# Fitting a nanobody to a DUF3805 protein

The surface this nanobody covers spans strands, helices and loops of a DUF3805 domain-containing protein from Flavobacterium. Aromatic and aliphatic side chains lie among charged and polar ones. All structures and outcomes here come from a structural model, so they are plausible but untested predictions.

Target sequence: MKQLNIPFKLGMQYDNWEFDLEVTKDRIEDCDSYIYMGKKFNKFLNYSKYKTELIFNLDVLEAVLISFENSNSDYNELSEIVNLKLNCFSETLENNEVKICRFVTKSNEVWILETTSNLYLLVSNIKYSLDIINSLLC

Starting nanobody sequence: EVQLLESGGGEVQPGGSLRLSCAASGFTIGDYPMHWYRQAPGKQREWVSTIDRSGSTYYAESVKGRFTISRDNAKNTLYLQMSSLRAEDTAVYYCARLDLSVAFLLVWGQGTLVTVKP

The two are predicted to dock like this:
């Protein structure tokens, strides 16, 4: 996602990172999840402490999930920065436990989700985005 | 119970027009952004258009200038006026709203089929 300085482009093949990926528990059915352990993504916006999960269908990258602990992150700051950089349709919803901001870009979706414990940023193919978000709400 | 019911689909010649309707119940449509999506056979869902709470409208590039989203808050109904229809517009059309209380985060109607004859 170039607008956010994310070096992972949806649709790219697993082989682009195969030496930088560590297997992790699959998040959704029919997809394989990996943690990015490489050095080409050490800073995201003003954050330097986060986990990056890459989600593939077969060998094709379909989603990038970036996770922060709430103690080292700020939903309002992240959502405001992302809103300015994407400059596209966005919507927000919240209840007592969860805040969501969703952005619709030309080719994919970007979601920001705050739970009681974590803050997440998801860049995803629309086919998988809801399943991924649901996995984080459970 | 939040429910959405799409109607107005049908068969049309290329260049023709249709107006889709989405009757909402269980909530006030003016309080939420409302969306149109479509899904052609064998293809993934595609965002078409959005109207936000302020009445600002947004369109996918493929439909700009041909489709118009609107709503009637008194009738609690969302509309999609489609004109200059093309074969690639053939799809099942859905209206949708985000809802944190449902498992899939989007409340959808059952859809209405639009077929543009070649």
């Amino acid at each position: 996602m170039k607008q956010l300085n994310i070096p992972f482009k949806l649709g790219m093949q697993y082989d682009n990172w195969e030496f930088d990926l560590e297997v992790t528990k699959d998040r959704i059915e029919d997809c394989d999840s990996y943690i990015y352990m490489g050095k080409k993504f050490n800073k995201f916006l003003n954050y330097s402490k986060y986990k990056t999960e890459l989600i593939f269908n077969l060998d094709v990258l379909e989603a990038v999930l970036i996770s922060f602990e709430n103690s080292n992150s700020d939903y309002n700051e992240l959502s405001e920065i992302v809103n300015l950089k994407l400059n596209c349709f966005s919507e927000t919803l919240e209840n007592n436990e969860v805040k969501i901001c969703r952005f619709v870009t030309k080719s994919n979706e970007v979601w920001i989700l705050e739970t009681t414990s974590n803050l997440y940023l998801l860049v995803s193919n629309i086919k998988y985005s809801l399943d991924i978000i649901n996995s984080l709400l459970c | 119970e939040v429910q959405l019911l799409e109607s107005g689909g049908g068969e049309v010649q290329p260049g023709g027009s249709l107006r889709l309707s989405c009757a909402a119940s269980g909530f006030t449509i003016g309080d939420y952004p409302m969306h149109w999506y479509r899904q052609a056979p064998g293809k993934q869902r595609e965002w078409v258009s959005t109207i936000d709470r302020s009445g600002s409208t947004y369109y996918a590039e493929s439909v700009k200038g041909r489709f118009t989203i609107s709503r009637d808050n008194a009738k609690n109904t969302l509309y999609l006026q489609m004109s200059s229809l093309r074969a690639e517009d053939t799809a099942v059309y859905y209206c949708a709203r985000l809802d944190l209380s449902v498992a899939f985060l989007l409340v959808w109607g059952q859809g209405t089929l639009v077929t543009v004859k070649p």

Residues are numbered sequentially along each chain, without an antibody scheme. Each mutant is built on and compared with the reference, meaning the best design so far.

## 1. P33R

Is P33R predicted to bind better or worse than the starting reference? Worse. Pro33, in the binder's CDR1 loop, only grazes target Glu91. Arginine could in principle pair with that acid, but the mutant has no reliable modelled placement, so the cause is unclear.

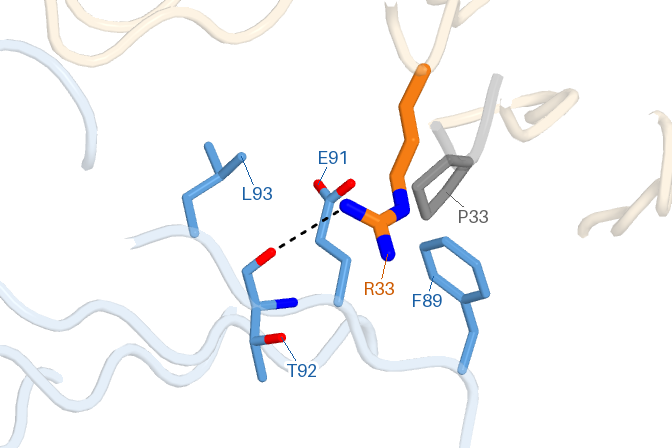
P33R near target Phe89, Glu91, Thr92 and Leu93, with the old side chain gray, the new one orange and target residues blue. These views use one predicted model apiece and draw its polar contacts as dashes; the text goes by what most predictions agree on, which may be fewer bonds.

## 2. H35V

On a budget reserved for improvements, does H35V qualify? No, predicted binding goes down. His35 in CDR1 rests against target Phe89 and hydrogen-bonds to Glu91. Valine has neither a ring nor a polar group, which may be why no convincing complex emerges.

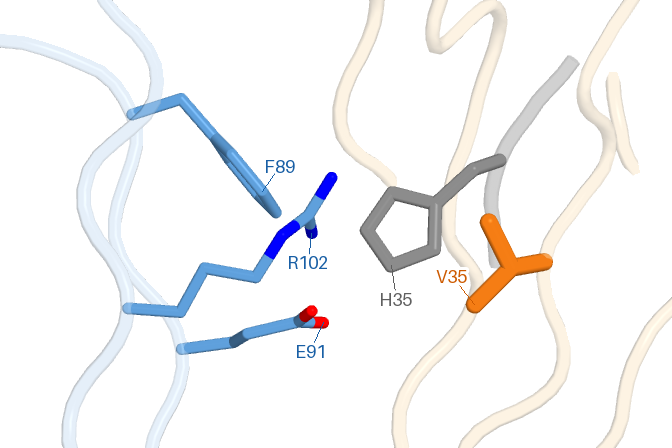
H35V beside target Phe89, Glu91 and Arg102.

## 3. Y58W

Does Y58W diminish predicted binding? No, it enhances it. Tyr58 in CDR2 lies against target Phe89, and tryptophan keeps that contact while also reaching Cys88. Its larger ring probably covers more of this target loop. Y58W joins the reference.

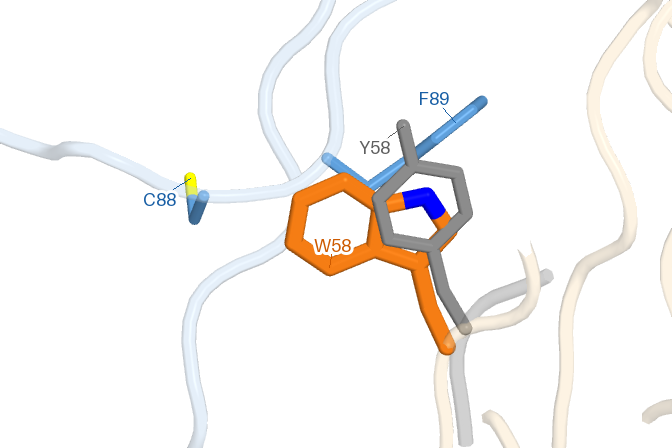
Y58W beside target Cys88 and Phe89.

## 4. L100S and L106G

What should we expect from L100S with L106G? Probably much weaker binding. In CDR3, Leu100 contacts target Leu93, Glu94 and Ile100, while binder Leu106 meets Leu130 on a target helix. The mutant cannot be placed with confidence. Lost hydrophobic bulk is a likely cause, though neither substitution can be singled out.

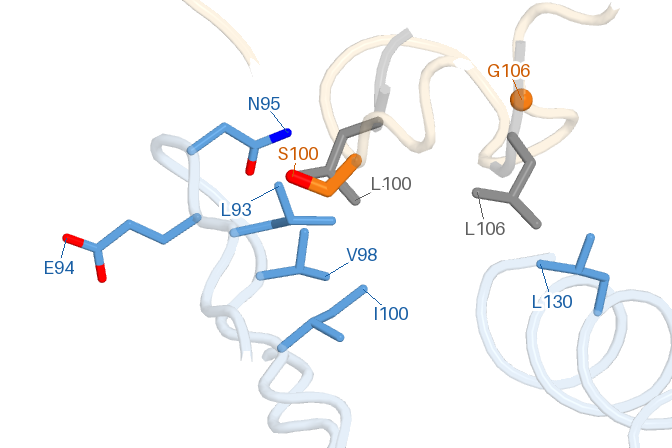
L100S and L106G with target Leu93, Glu94, Asn95, Val98, Ile100 and Leu130.

## 5. T50M

Would T50M bind better or worse than the reference? Worse, according to the prediction. Thr50 in CDR2 touches target Phe89, whereas methionine finds no lasting partner. Binder Pro33 and Tyr37 also lose their packing against target Phe89 and Ile126, respectively, and binder Ala103 loses its backbone hydrogen bond to target Asn134. The longer side chain may shift the whole nanobody.

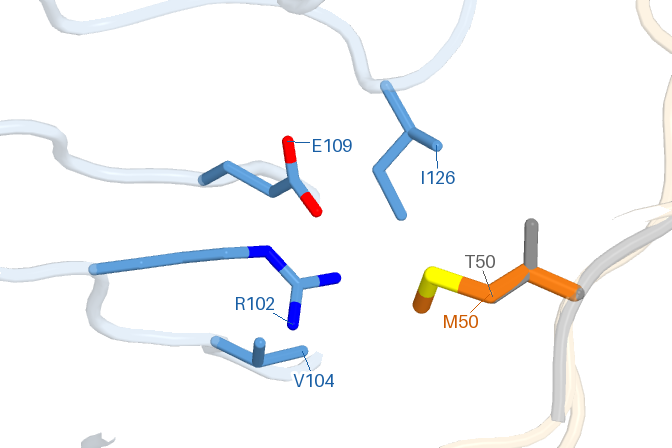
T50M, with the old binder laid onto the new pose, and target Arg102, Val104, Glu109 and Ile126.

## 6. D99K and L105M

Does D99K with L105M qualify as an improvement? It does; predicted binding goes up. Binder position 99 only brushes target Leu93, before and after. Binder Leu105 nestles against target Trp111, Leu130, Ile133 and Leu137, but methionine merely skims Leu130.

Meanwhile, binder Phe104 gains contacts with target Leu93, Val98 and Ile100. Binder Leu100 leaves target Ile100, and binder Ala103 loses its backbone bond to target Asn134. CDR3 appears to rearrange, bringing an aromatic ring onto hydrophobic surface. Both substitutions carry forward, their separate effects unknown.

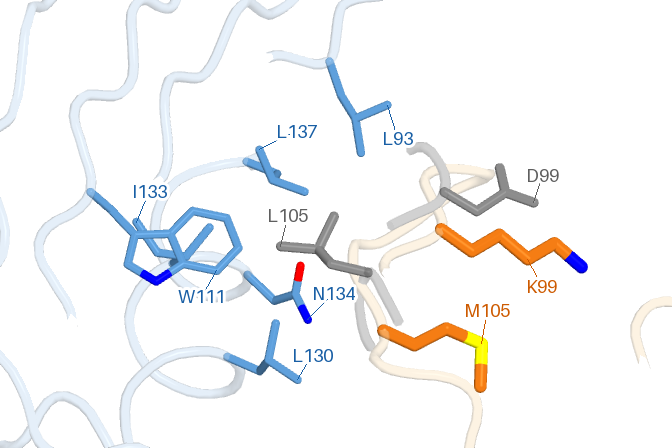
D99K and L105M with target Leu93, Trp111, Leu130, Ile133, Asn134 and Leu137.

## 7. P33A and H35A

Is modelled binding diminished by P33A with H35A? Yes, severely. In the reference, binder Pro33 and His35 both engage target Phe89 and Glu91. The double mutant has no dependable pose, plausibly because two methyl groups cannot replace the packing of two rings and a hydrogen bond.

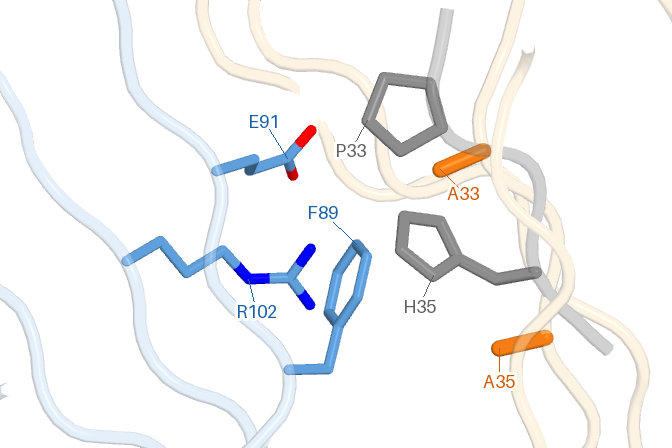
P33A and H35A near target Phe89, Glu91 and Arg102.

## 8. P33F

What is the expected outcome of P33F? Probably unchanged binding. Phenylalanine keeps proline's contacts with target Phe89 and Glu91 and adds Ser90. In the binder's framework, Gln44 gains a hydrogen bond to target Asn125, and binder Trp47 reaches target Phe89. A larger nonpolar ring seems tolerated, but the added contacts bring no clear benefit, so the reference keeps proline.

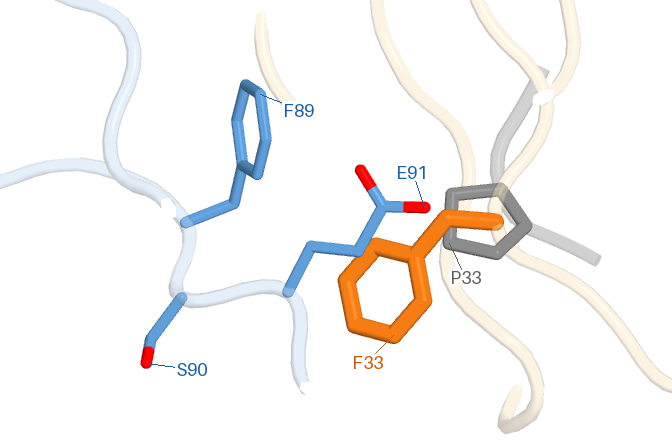
P33F beside target Phe89, Ser90 and Glu91.

## 9. H35V on the current reference

Does H35V bind better or worse in this background? Far worse, the prediction says. The substitution again removes the histidine that meets target Phe89 and bonds to Glu91, leaving no trustworthy pose. The CDR2 and CDR3 changes apparently cannot compensate.

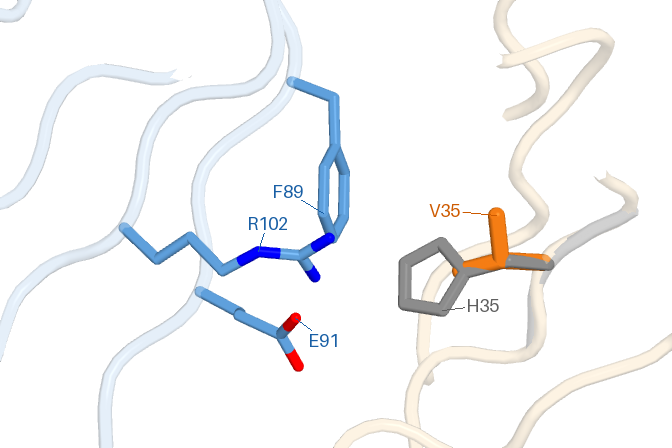
H35V laid onto the earlier design's pose, with target Phe89, Glu91 and Arg102.

## 10. L100M

If only improvements get ordered, does L100M make the cut? No, predicted binding is flat. Leucine contacts target Leu93, Glu94 and Asn95, while methionine lies against Asn95 and Val98. Binder Ala103 and Leu106 pick up target Asn134 and Arg102, respectively. This looks like an even trade between similar side chains, and leucine stays.

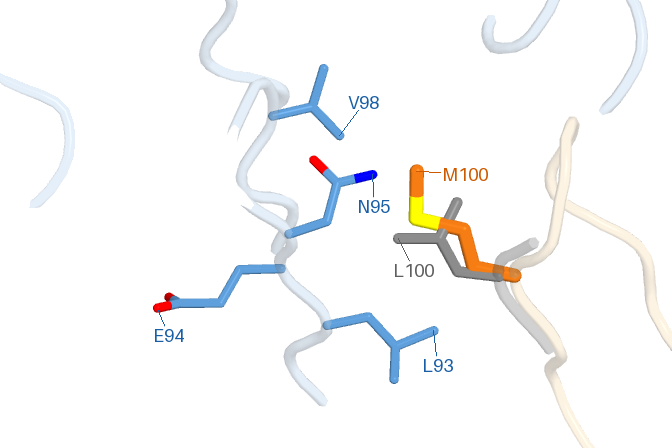
L100M among target Leu93, Glu94, Asn95 and Val98.

## 11. P33E

Does P33E weaken predicted binding? Yes, greatly. Binder Pro33 sits against target Phe89 and Glu91, so glutamate would put one negative charge near another. Without a reliable pose, repulsion is only an inference. Since arginine also fares poorly, the site may disfavor either charge.

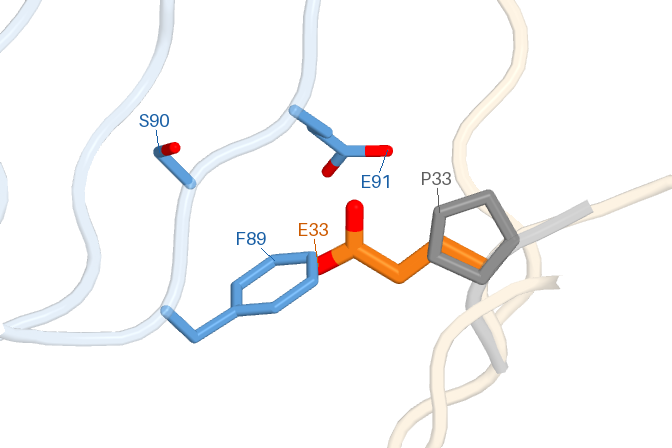
P33E laid onto the earlier design's pose, with target Phe89, Ser90 and Glu91.

## 12. T50R and L98Q

What is expected of T50R with L98Q? Probably a steep loss of binding. Binder Thr50 adjoins target Phe89, and Leu98 in CDR3 presses on target Glu91, Leu93 and Trp111. The mutant finds no credible placement. Arginine may crowd one site and glutamine may be too polar for the other, but the pair cannot separate these effects.

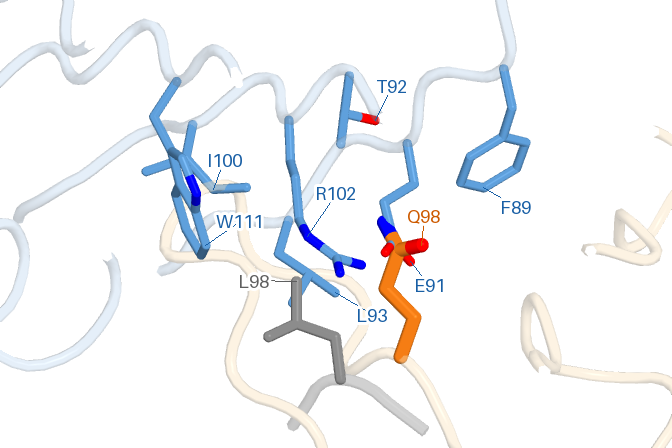
L98Q in the double mutant, laid onto the earlier design's pose, with target residues including Glu91, Leu93 and Trp111.

## 13. L98Q

Is L98Q alone better or worse than the reference? Far worse; computed binding drops sharply even with binder Thr50 intact. The pose is again uncertain. Glutamine is close to leucine in size, suggesting that its polar amide is a poor match for target Leu93 and Trp111.

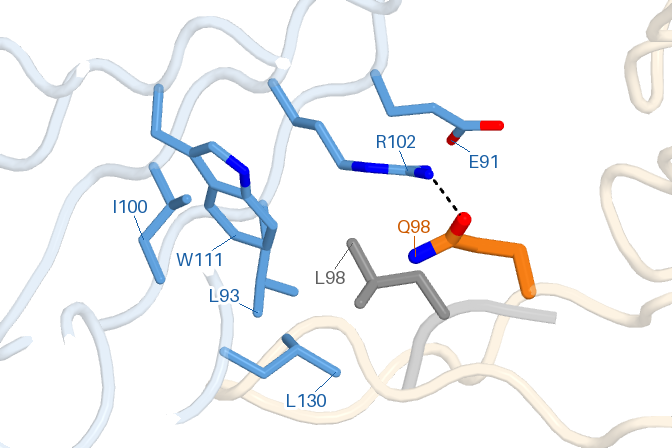
L98Q with target Glu91, Leu93, Ile100, Arg102, Trp111 and Leu130.

## 14. L106M

Does L106M earn a share of the budget? Yes, predicted binding rises. Leucine rests on target Leu130, whereas methionine only lightly touches that residue and Arg102. Binder Gln44 gains a hydrogen bond to target Asn125. The local contacts do not explain the gain, though a flexible side chain might let the framework settle. L106M joins the reference.

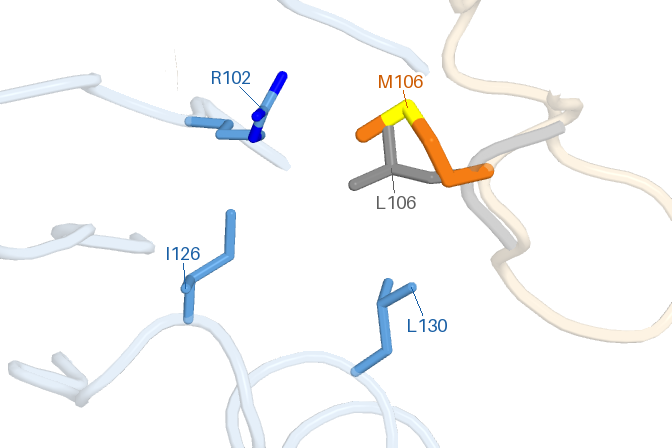
L106M near target Arg102, Ile126 and Leu130.

## 15. S54D and F104G

Is predicted binding diminished by S54D with F104G? Yes, it is. Position 54 in CDR2 has no stable target contact in either form. Binder Phe104, however, spans target Leu93, Val98, Ile100, Trp111, Ile133 and Leu137, and its backbone hydrogen-bonds to Asn134. Glycine only grazes that asparagine.

Binder Tyr37 gains a hydrogen bond to target Glu109, binder Gln44 and Met105 reach target Lys127 and Ile100, respectively, and binder Leu100 loses target Glu94. The missing ring is the likelier cause, though it is not tested alone.

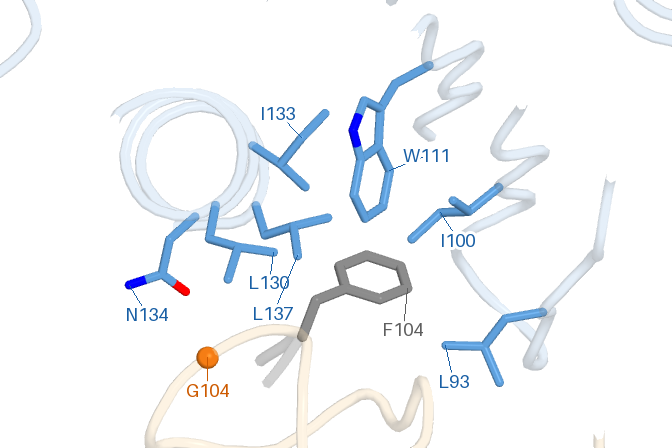
F104G with target Leu93, Ile100, Trp111, Leu130, Ile133, Asn134 and Leu137.

## 16. M106E

What outcome should we expect from M106E? Probably far weaker binding. Where methionine brushes target Arg102 and Leu130, glutamate forms a salt bridge with the first and leans on the second. It also approaches the negative charge of target Glu109, and binder Phe104 loses target Val98 and Trp111. Repulsion and disturbed packing may outweigh the salt bridge.

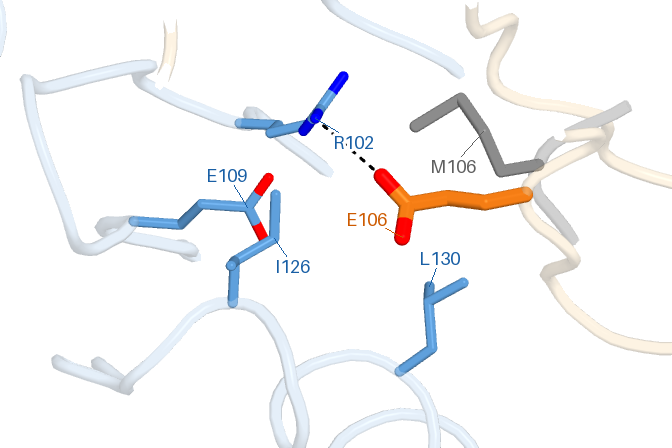
M106E among target Arg102, Glu109, Ile126 and Leu130.

## What this target wants

The best design is the mutant from section 14, carrying Y58W, D99K, L105M and L106M. It is predicted to bind far better than the start, with a confidently modelled interface.

Final sequence: EVQLLESGGGEVQPGGSLRLSCAASGFTIGDYPMHWYRQAPGKQREWVSTIDRSGSTWYAESVKGRFTISRDNAKNTLYLQMSSLRAEDTAVYYCARLKLSVAFMMVWGQGTLVTVKP

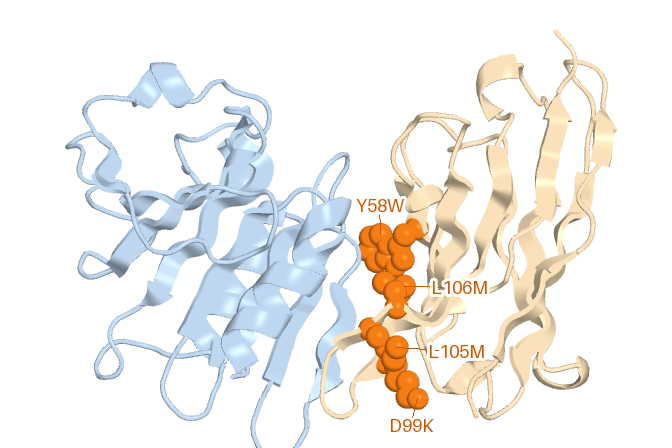
The final complex, with the target pale blue, the binder pale orange and side chains that differ from the start as orange spheres.

Around target Phe89 and Glu91, the predictions favor a binder with a hydrogen-bonding histidine at 35, a nonpolar ring at 33, a compact threonine at 50 and a broad tryptophan at 58. The binder's framework adds hydrogen bonds from Tyr37 and Gln44 to target Arg102 and Asn125, while binder Trp47 covers target Val104, although these three positions are never varied.

Around target Leu93 and Trp111, the predictions favor a hydrophobic CDR3: leucine at 98, leucine or methionine at 100 and the ring of Phe104. Methionine is preferred at binder position 106, and Lys99 and Met105 are supported only as a pair. In the binder, the predictions argue against charge at 33, valine at 35, a long side chain at 50, a polar amide at 98, an acid at 106 and stripping hydrophobic bulk from CDR3.